Substitutions in a minibinder against 7,8-dihydroneopterin aldolase

The target is bacterial 7,8-dihydroneopterin aldolase: MDKIIVKGLRVFAYHGVNAEEKRDGQHFIIDLTASVDLSAACASDSIDDTVSYAKIMKTAIRVMTEQSYDLLERVAQRVAEQIFQEYPAVVELEVLLMKPEAPIQAEFEYTAVSITRKRSDFD

The starting design is a minibinder of 67 residues: SLNTEYWIAFQRLKREMRAAIPPDASEEQRKRALSEFYVRRKALVEEHRELREAAKAAGIDPDDDFR

The two are predicted to dock like this:
């Protein structure tokens, strides 16, 4: 199935279980892959026949910043829930939610969760 | 912006930490580099929080650059 991709969306937010994460905040990086049939938009060249990746980005930023959660899993789930609710044409969503600044004394690029949700997972 | 300047500085600290760990580094060398990185990380995070608080107190949105 065709896909709309947002890669490397950087958002500053306050998610985390640790007190310093809740106090100080950190950057998160979000990759979104939305499965959408794009055949109509490919034929028509009409914005009304697709799902706007700019609007998907804005929805994700809003979810990330309007409330704080303890677990990345919960945040990723909330992002998926809101995208399915707002964009009916999206049938599947992969969310990769990364913490490149996690306060862990170890050598790493990031810690992350990756979830895949189908629209039917919310029935 | 405050968040972007912080991000750039954070990435610089990570690069400096990696450069301090050669491929054949001993466990002691790795632990020292990680400990030094964590100290500098904590200082950077605290400075960024203070700057964000000062911006808020001055009526400036500290998050205007997350786009």
């Amino acid at each position: 199935m065709d896909k709309i991709i947002v890669k490397g969306l950087r958002v500053f937010a306050y998610h985390g279980v640790n007190a310093e994460e809740k106090r100080d905040g950190q950057h998160f990086i979000i990759d979104l892959t939305a499965s959408v049939d794009l055949s109509a938009a490919c034929a028509s060249d009409s914005i009304d026949d697709t799902v706007s990746y700019a609007k998907i980005m804005k929805t994700a930023i809003r979810v990330m910043t309007e409330q704080s959660y303890d677990l990345l899993e919960r945040v990723a789930q909330r992002v998926a829930e809101q995208i399915f609710q707002e964009y009916p044409a999206v049938v599947e969503l992969e969310v990769l939610l990364m913490k490149p600044e996690a306060p862990i004394q170890a050598e790493f690029e990031y810690t992350a969760v990756s979830i895949t949700r189908k629209r039917s997972d919310f029935d | 912006s405050l968040n972007t300047e912080y991000w750039i500085a954070f990435q610089r600290l990570k690069r400096e930490m990696r450069a301090a760990i050669p491929p054949d580094a001993s466990e002691e060398q790795r632990k020292r580099a990680l400990s030094e990185f964590y100290v500098r990380r904590k200082a950077l995070v605290e400075e960024h929080r203070e700057l964000r608080e000062a911006a808020k107190a001055a009526g400036i949105d500290p998050d205007d650059d997350f786009r």

All structures and outcomes described here are computed predictions, and none has been measured by experiment.

The first mutant changes His48 to Arg in the binder's second helix and is expected to hurt binding greatly. Both side chains rest against target Phe12, and arginine adds a salt bridge to target Glu101 and a hydrogen bond to the backbone of target Gly25. However, binder Tyr6 loses its contact with Phe12 and its bond to Glu101, and binder Lys14 its bond to the backbone of target Pro100. These losses may outweigh the gains, and the starting design remains the parent.

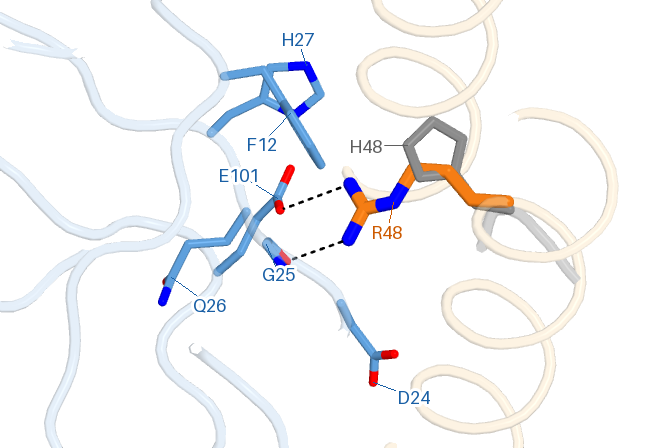
His48 to Arg, with the old side chain in gray, the new in orange, and target residues including Phe12, Gly25 and Glu101 in blue. In every panel, a dashed line is a polar contact in that particular model; the text counts only contacts that most of the models share.

Changing Tyr38 to Met, also in the second helix, is expected to help. Tyrosine lies against Pro103 and Gln105 in a target loop, and methionine keeps both contacts while reaching Ile104 between them. Its flexible, nonpolar chain probably follows the loop better than a rigid ring. This mutant becomes the parent.

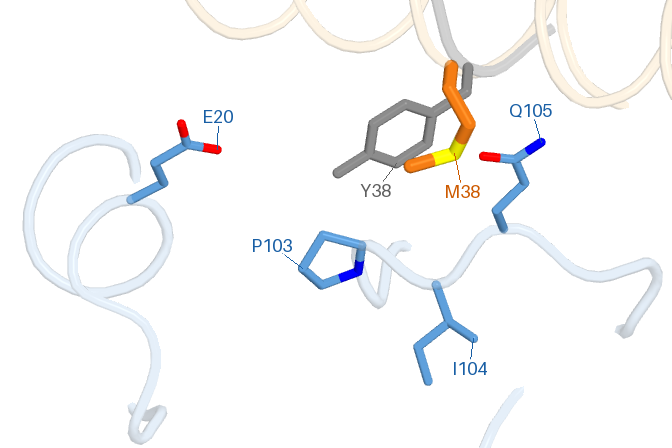
Tyr38 to Met beside target Pro103, Ile104 and Gln105.

In the first helix, Tyr6 to Val with Phe10 to Tyr is expected to make little difference. Valine gives up the tyrosine's contacts with target Phe12 and Glu101 and only grazes target His27, while either ring at position 10 lies against Glu101. A new hydrogen bond from the backbone of binder Asn3 to His27 may offset the losses. Neither substitution is kept.

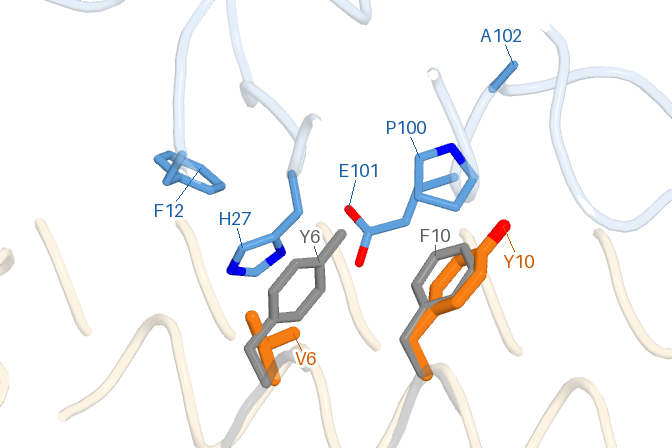
Tyr6 to Val and Phe10 to Tyr near target Phe12, His27 and Glu101.

His48 to Arg, now in the parent carrying Met38, is again expected to hurt badly. Arginine retains the histidine's contact with target Phe12 and bonds to the backbone of target Asp24. Binder Tyr6 and Arg52 both lose contact with Phe12, and binder Arg49 no longer rests on Asp24, suggesting that the longer side chain unsettles its neighbours. The parent is unchanged.

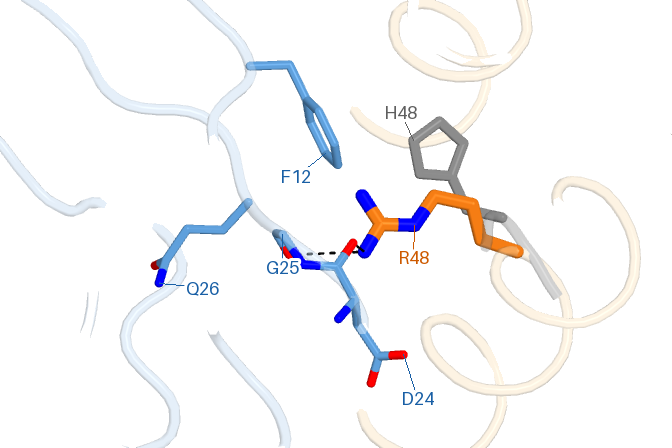
His48 to Arg with target Phe12, Asp24, Gly25 and Gln26.

Asp63 to Ser, in the loop that ends the binder, is expected neither to help nor to hurt. Aspartate only brushes target Phe12 and serine has no lasting contact, as befits a peripheral position. Binder Arg52 gains a bond to the backbone of target Asp24 and binder Phe66 meets target Lys58, without evident benefit, so Asp63 stays.

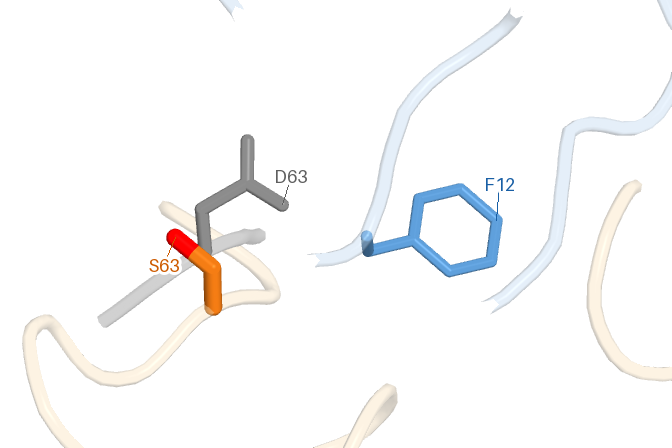
Asp63 to Ser near target Phe12.

The next mutant combines Asn3 to Asp, Arg18 to Ser and His48 to Arg, and is expected to help. In the first helix, position 3 trades contact with target Phe12 for a hydrogen bond to target His27, and position 18 trades a salt bridge with target Glu109 for a hydrogen bond to target Glu107. Arg48 stays against Phe12, bonds to His27 and pairs with target Glu101. Binder Thr4 gains a bond to target Arg10, while binder Tyr6 disengages.

Arg48 also paired with Glu101 in the first mutant, so that bridge cannot be the whole explanation. The new polar network around His27 may accommodate the arginine, but no single substitution can be credited. All three pass into the new parent.

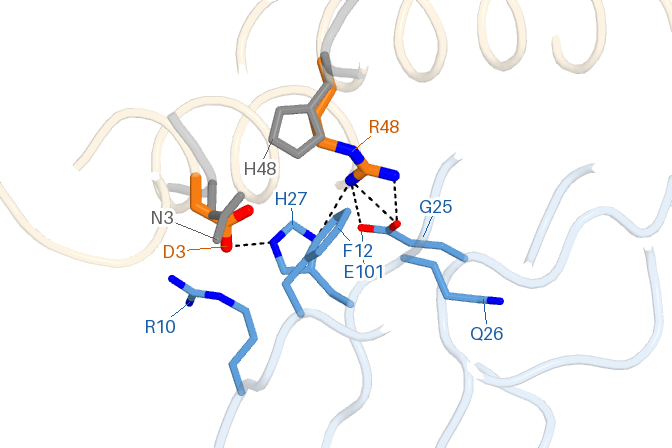
His48 to Arg and Asn3 to Asp among target Arg10, Phe12, His27 and Glu101.

Lys14 to Trp together with Arg49 to Gln is expected to hurt severely. In the parent, Lys14 on the first helix bonds to the target backbone at Pro100 and Glu109, and Arg49 on the second forms a salt bridge with target Asp24. Both substitutions remove a positive charge facing an acidic region. The mutant cannot be placed reliably on the target, so its contacts are unknown, and it is discarded.

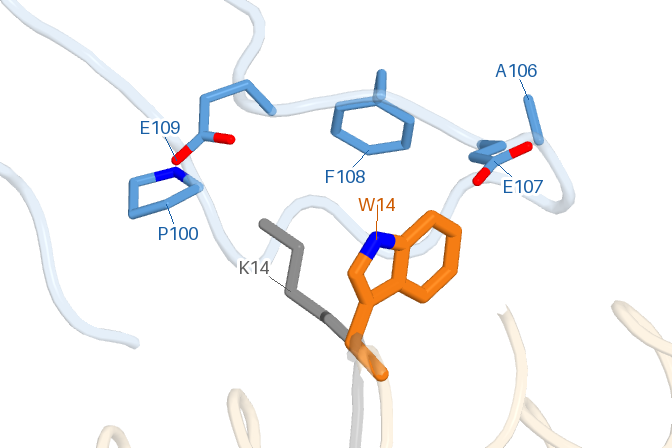
Lys14 to Trp, laid onto the parent's pose, near target Pro100, Glu107 and Glu109.

Arg41 to Tyr with Arg52 to Ser, both in the second helix, is expected to do great harm. Arg41 bonds to the backbone of target Glu101 and lies along target Pro103, while Arg52 covers target Phe12. No dependable binding arrangement emerges for the mutant. Tyrosine may be unable to reproduce the backbone bond, and serine may be too short to cover the ring. Both arginines stay.

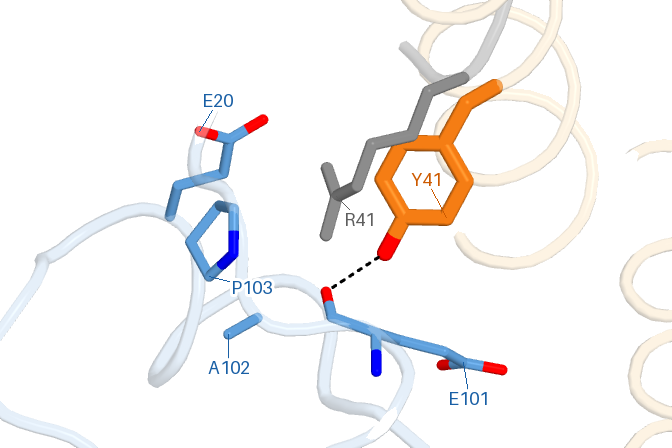
Arg41 to Tyr beside target Glu101, Ala102 and Pro103.

Replacing two first-helix residues, Asp3 to Phe and Phe10 to Tyr, is expected to hurt. Phe3 touches target Phe12 and His27, but bonds to His27 through its backbone where aspartate used its side chain. Tyr10 keeps the contact with target Glu101 and adds a bond to its backbone. These contacts do not readily explain the decline, although losing a negative charge near target Arg10 may contribute. The parent stands.

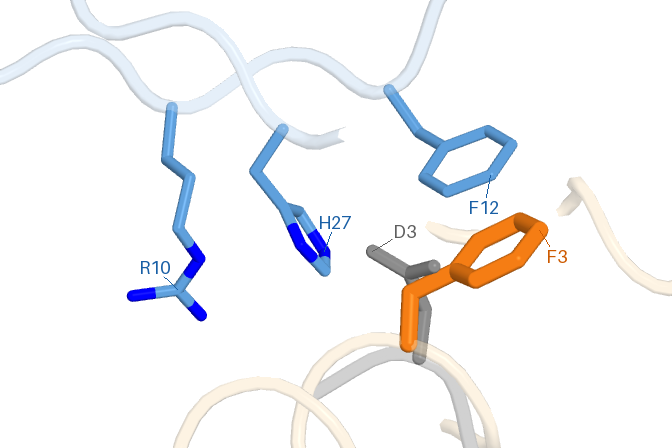
Asp3 to Phe with target Arg10, Phe12 and His27.

Ser35 to Tyr with Arg52 to Ser is expected to hurt greatly. Ser35, in the second helix, only skims target Gln105, whereas Arg52 lies on target Phe12. The mutant's placement is uncertain, and it is not kept. Both mutants containing Ser52 fare very poorly, which casts suspicion on that substitution without isolating it.

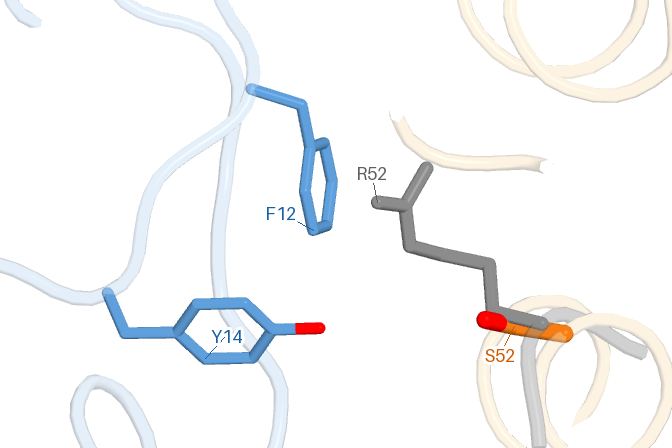
Arg52 to Ser near target Phe12 and Tyr14.

The combination of Leu34 to Ser, Arg52 to Phe and Asp63 to Phe is expected to hurt. Ser34, in the second helix, gains a hydrogen bond to target Gln105 but loses the leucine's contact with target Ala106. Phe52 leaves target Phe12, which Phe63 now touches. Binder Arg48 also loses its bond to target His27 and its bridge to target Glu101, a plausible cost that the new contacts do not repay. None of these substitutions is retained.

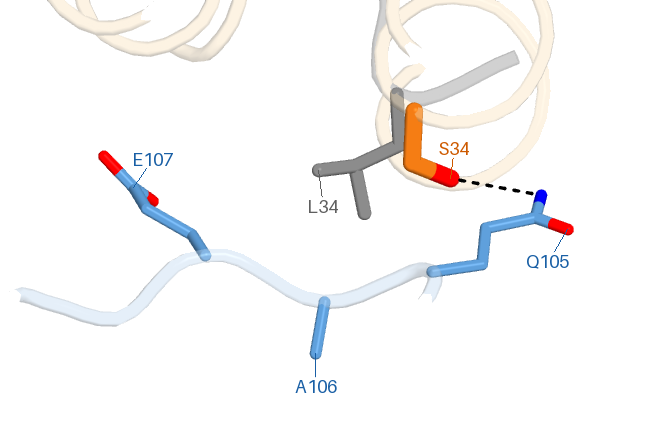
Leu34 to Ser beside target Gln105, Ala106 and Glu107.

Within the second helix, Arg30 to Gln, Lys31 to Gln and Met38 to Phe are together expected to hurt badly. The parent's Arg30 pairs with target Glu107, Lys31 scarcely reaches target Gln105, and Met38 fits against target Ile104 and Gln105. The mutant has no reliable modelled position, so a lost salt bridge and an ill-fitting ring are only possible causes. It is set aside.

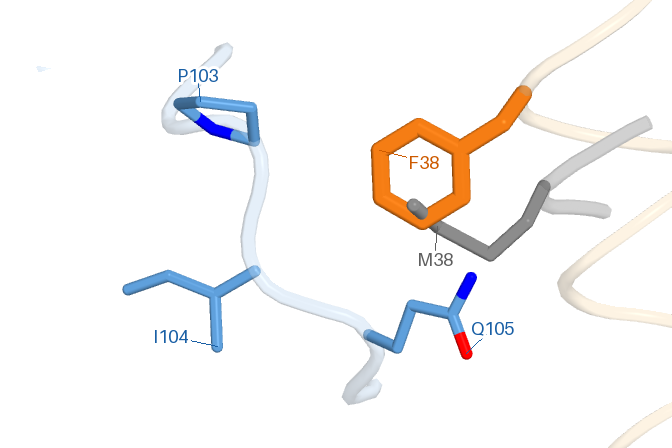
Met38 to Phe with target Pro103, Ile104 and Gln105.

Met38 to Phe, this time with Arg41 to Gln and Arg49 to Gln, is expected to hurt severely. In the parent these positions meet target Ile104, the Glu101 backbone and Asp24, respectively. Glutamine can donate hydrogen bonds but lacks arginine's reach and charge, which may matter at both sites. The new contacts cannot be assigned with confidence, and the parent is retained.

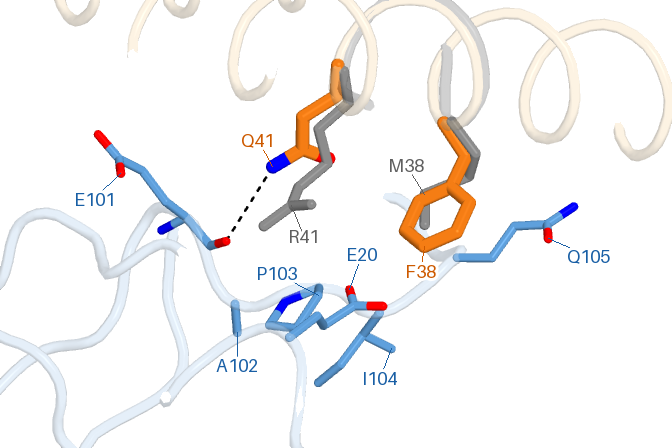
Met38 to Phe and Arg41 to Gln along the target loop from Glu101 to Gln105.

Pairing Leu34 to Met with Arg49 to Glu is expected to hurt a great deal. Leu34 rests on target Gln105 and Ala106, and Arg49 lies against target Arg23 and Asp24. Glutamate could relieve the repulsion from Arg23, but would face a like charge in Asp24. That exchange may be unfavorable, though no trustworthy complex is predicted and Met34 could share the blame. The mutant is dropped.

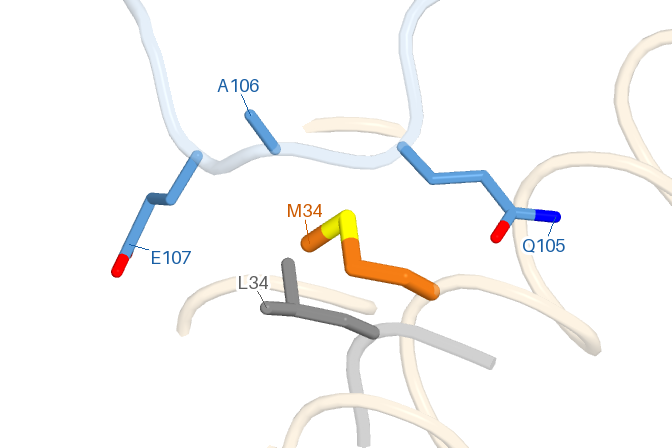
Leu34 to Met near target Gln105, Ala106 and Glu107.

Tyr6 to Lys with Ile8 to Asn, both in the first helix, is expected to help. Neither position holds a steady target contact in the parent, and afterwards only Lys6 so much as grazes target His27, so direct contacts do not explain the gain. The effect may be indirect: binder Arg48 settles against His27 as binder Asp3 ceases to lie on it, and binder Phe66 reaches target Ala54 and Lys58. Both substitutions are carried forward.

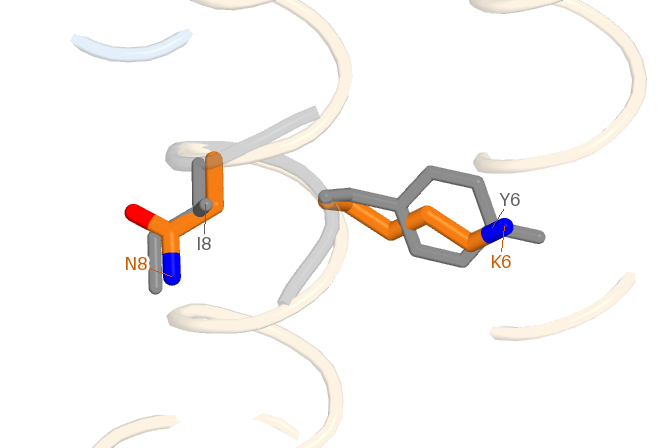
Tyr6 to Lys and Ile8 to Asn, with no target residue close enough to be drawn.

At adjacent positions in the second helix, Arg41 to Met with Lys42 to Tyr is expected to hurt severely. The parent's Arg41 bonds to the backbone of target Glu101 and rests on target Pro103, while Lys42 hardly reaches target Glu20. Methionine's side chain cannot donate that hydrogen bond, and its loss may contribute, in keeping with the poor results of the mutants carrying Tyr41 or Gln41. The modelled complex is too uncertain to show new contacts, however, and Tyr42 may also play a part. Neither substitution is kept.

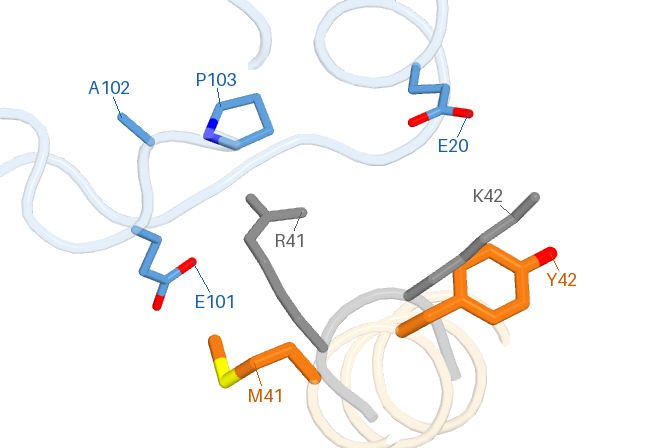
Lys42 to Tyr and Arg41 to Met, laid onto the parent's pose, near target Glu20, Glu101 and Pro103.

The best design overall carries Asn3 to Asp, Tyr6 to Lys, Ile8 to Asn, Arg18 to Ser, Tyr38 to Met and His48 to Arg. Its interface is modelled with confidence, and it is predicted to bind far better than the starting design.

Its sequence is: SLDTEKWNAFQRLKREMSAAIPPDASEEQRKRALSEFMVRRKALVEERRELREAAKAAGIDPDDDFR

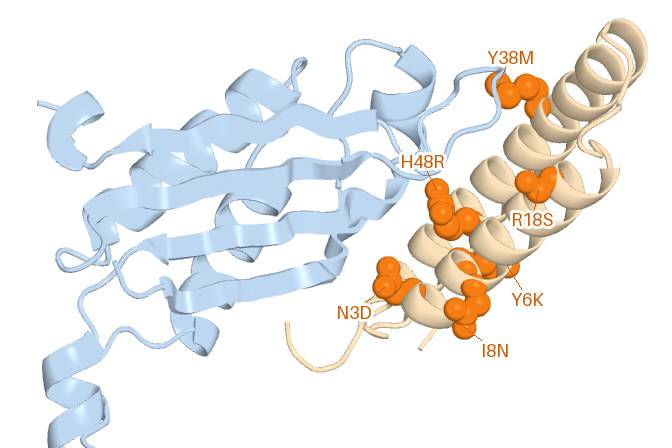
The final complex, with the target in pale blue, the binder in pale orange and the side chains that differ from the start as orange spheres.

The predictions favor a binder that meets the target loop from Pro100 to Glu109 with long, positive side chains: Lys14 and Arg41 for its backbone, and Arg30 for Glu107. Nonpolar binder residues complete this contact, with Phe10 on Glu101, Leu34 on Gln105 and Ala106, and a flexible Met38, the only substitution predicted to help on its own, reaching Ile104. Binder Trp7 covers target Arg10, His27, Ile29 and Pro100, and binder Phe66 lies along the target helix from Ala54 to Ile61, though neither is varied.

Around target Phe12 and His27, the predictions favor binder Asp3 as a hydrogen-bonding partner, Arg52 against Phe12, and Arg49 paired with target Asp24. Arg48 is favored when it arrives with Asp3 and Ser18, but not alone. The predictions disfavor mutants that strip positive charge from binder positions 14, 30, 41, 49 or 52, or put phenylalanine at 3 or 38, although each of these changes comes with others. They also caution against adding a contact at the expense of those its neighbours already make.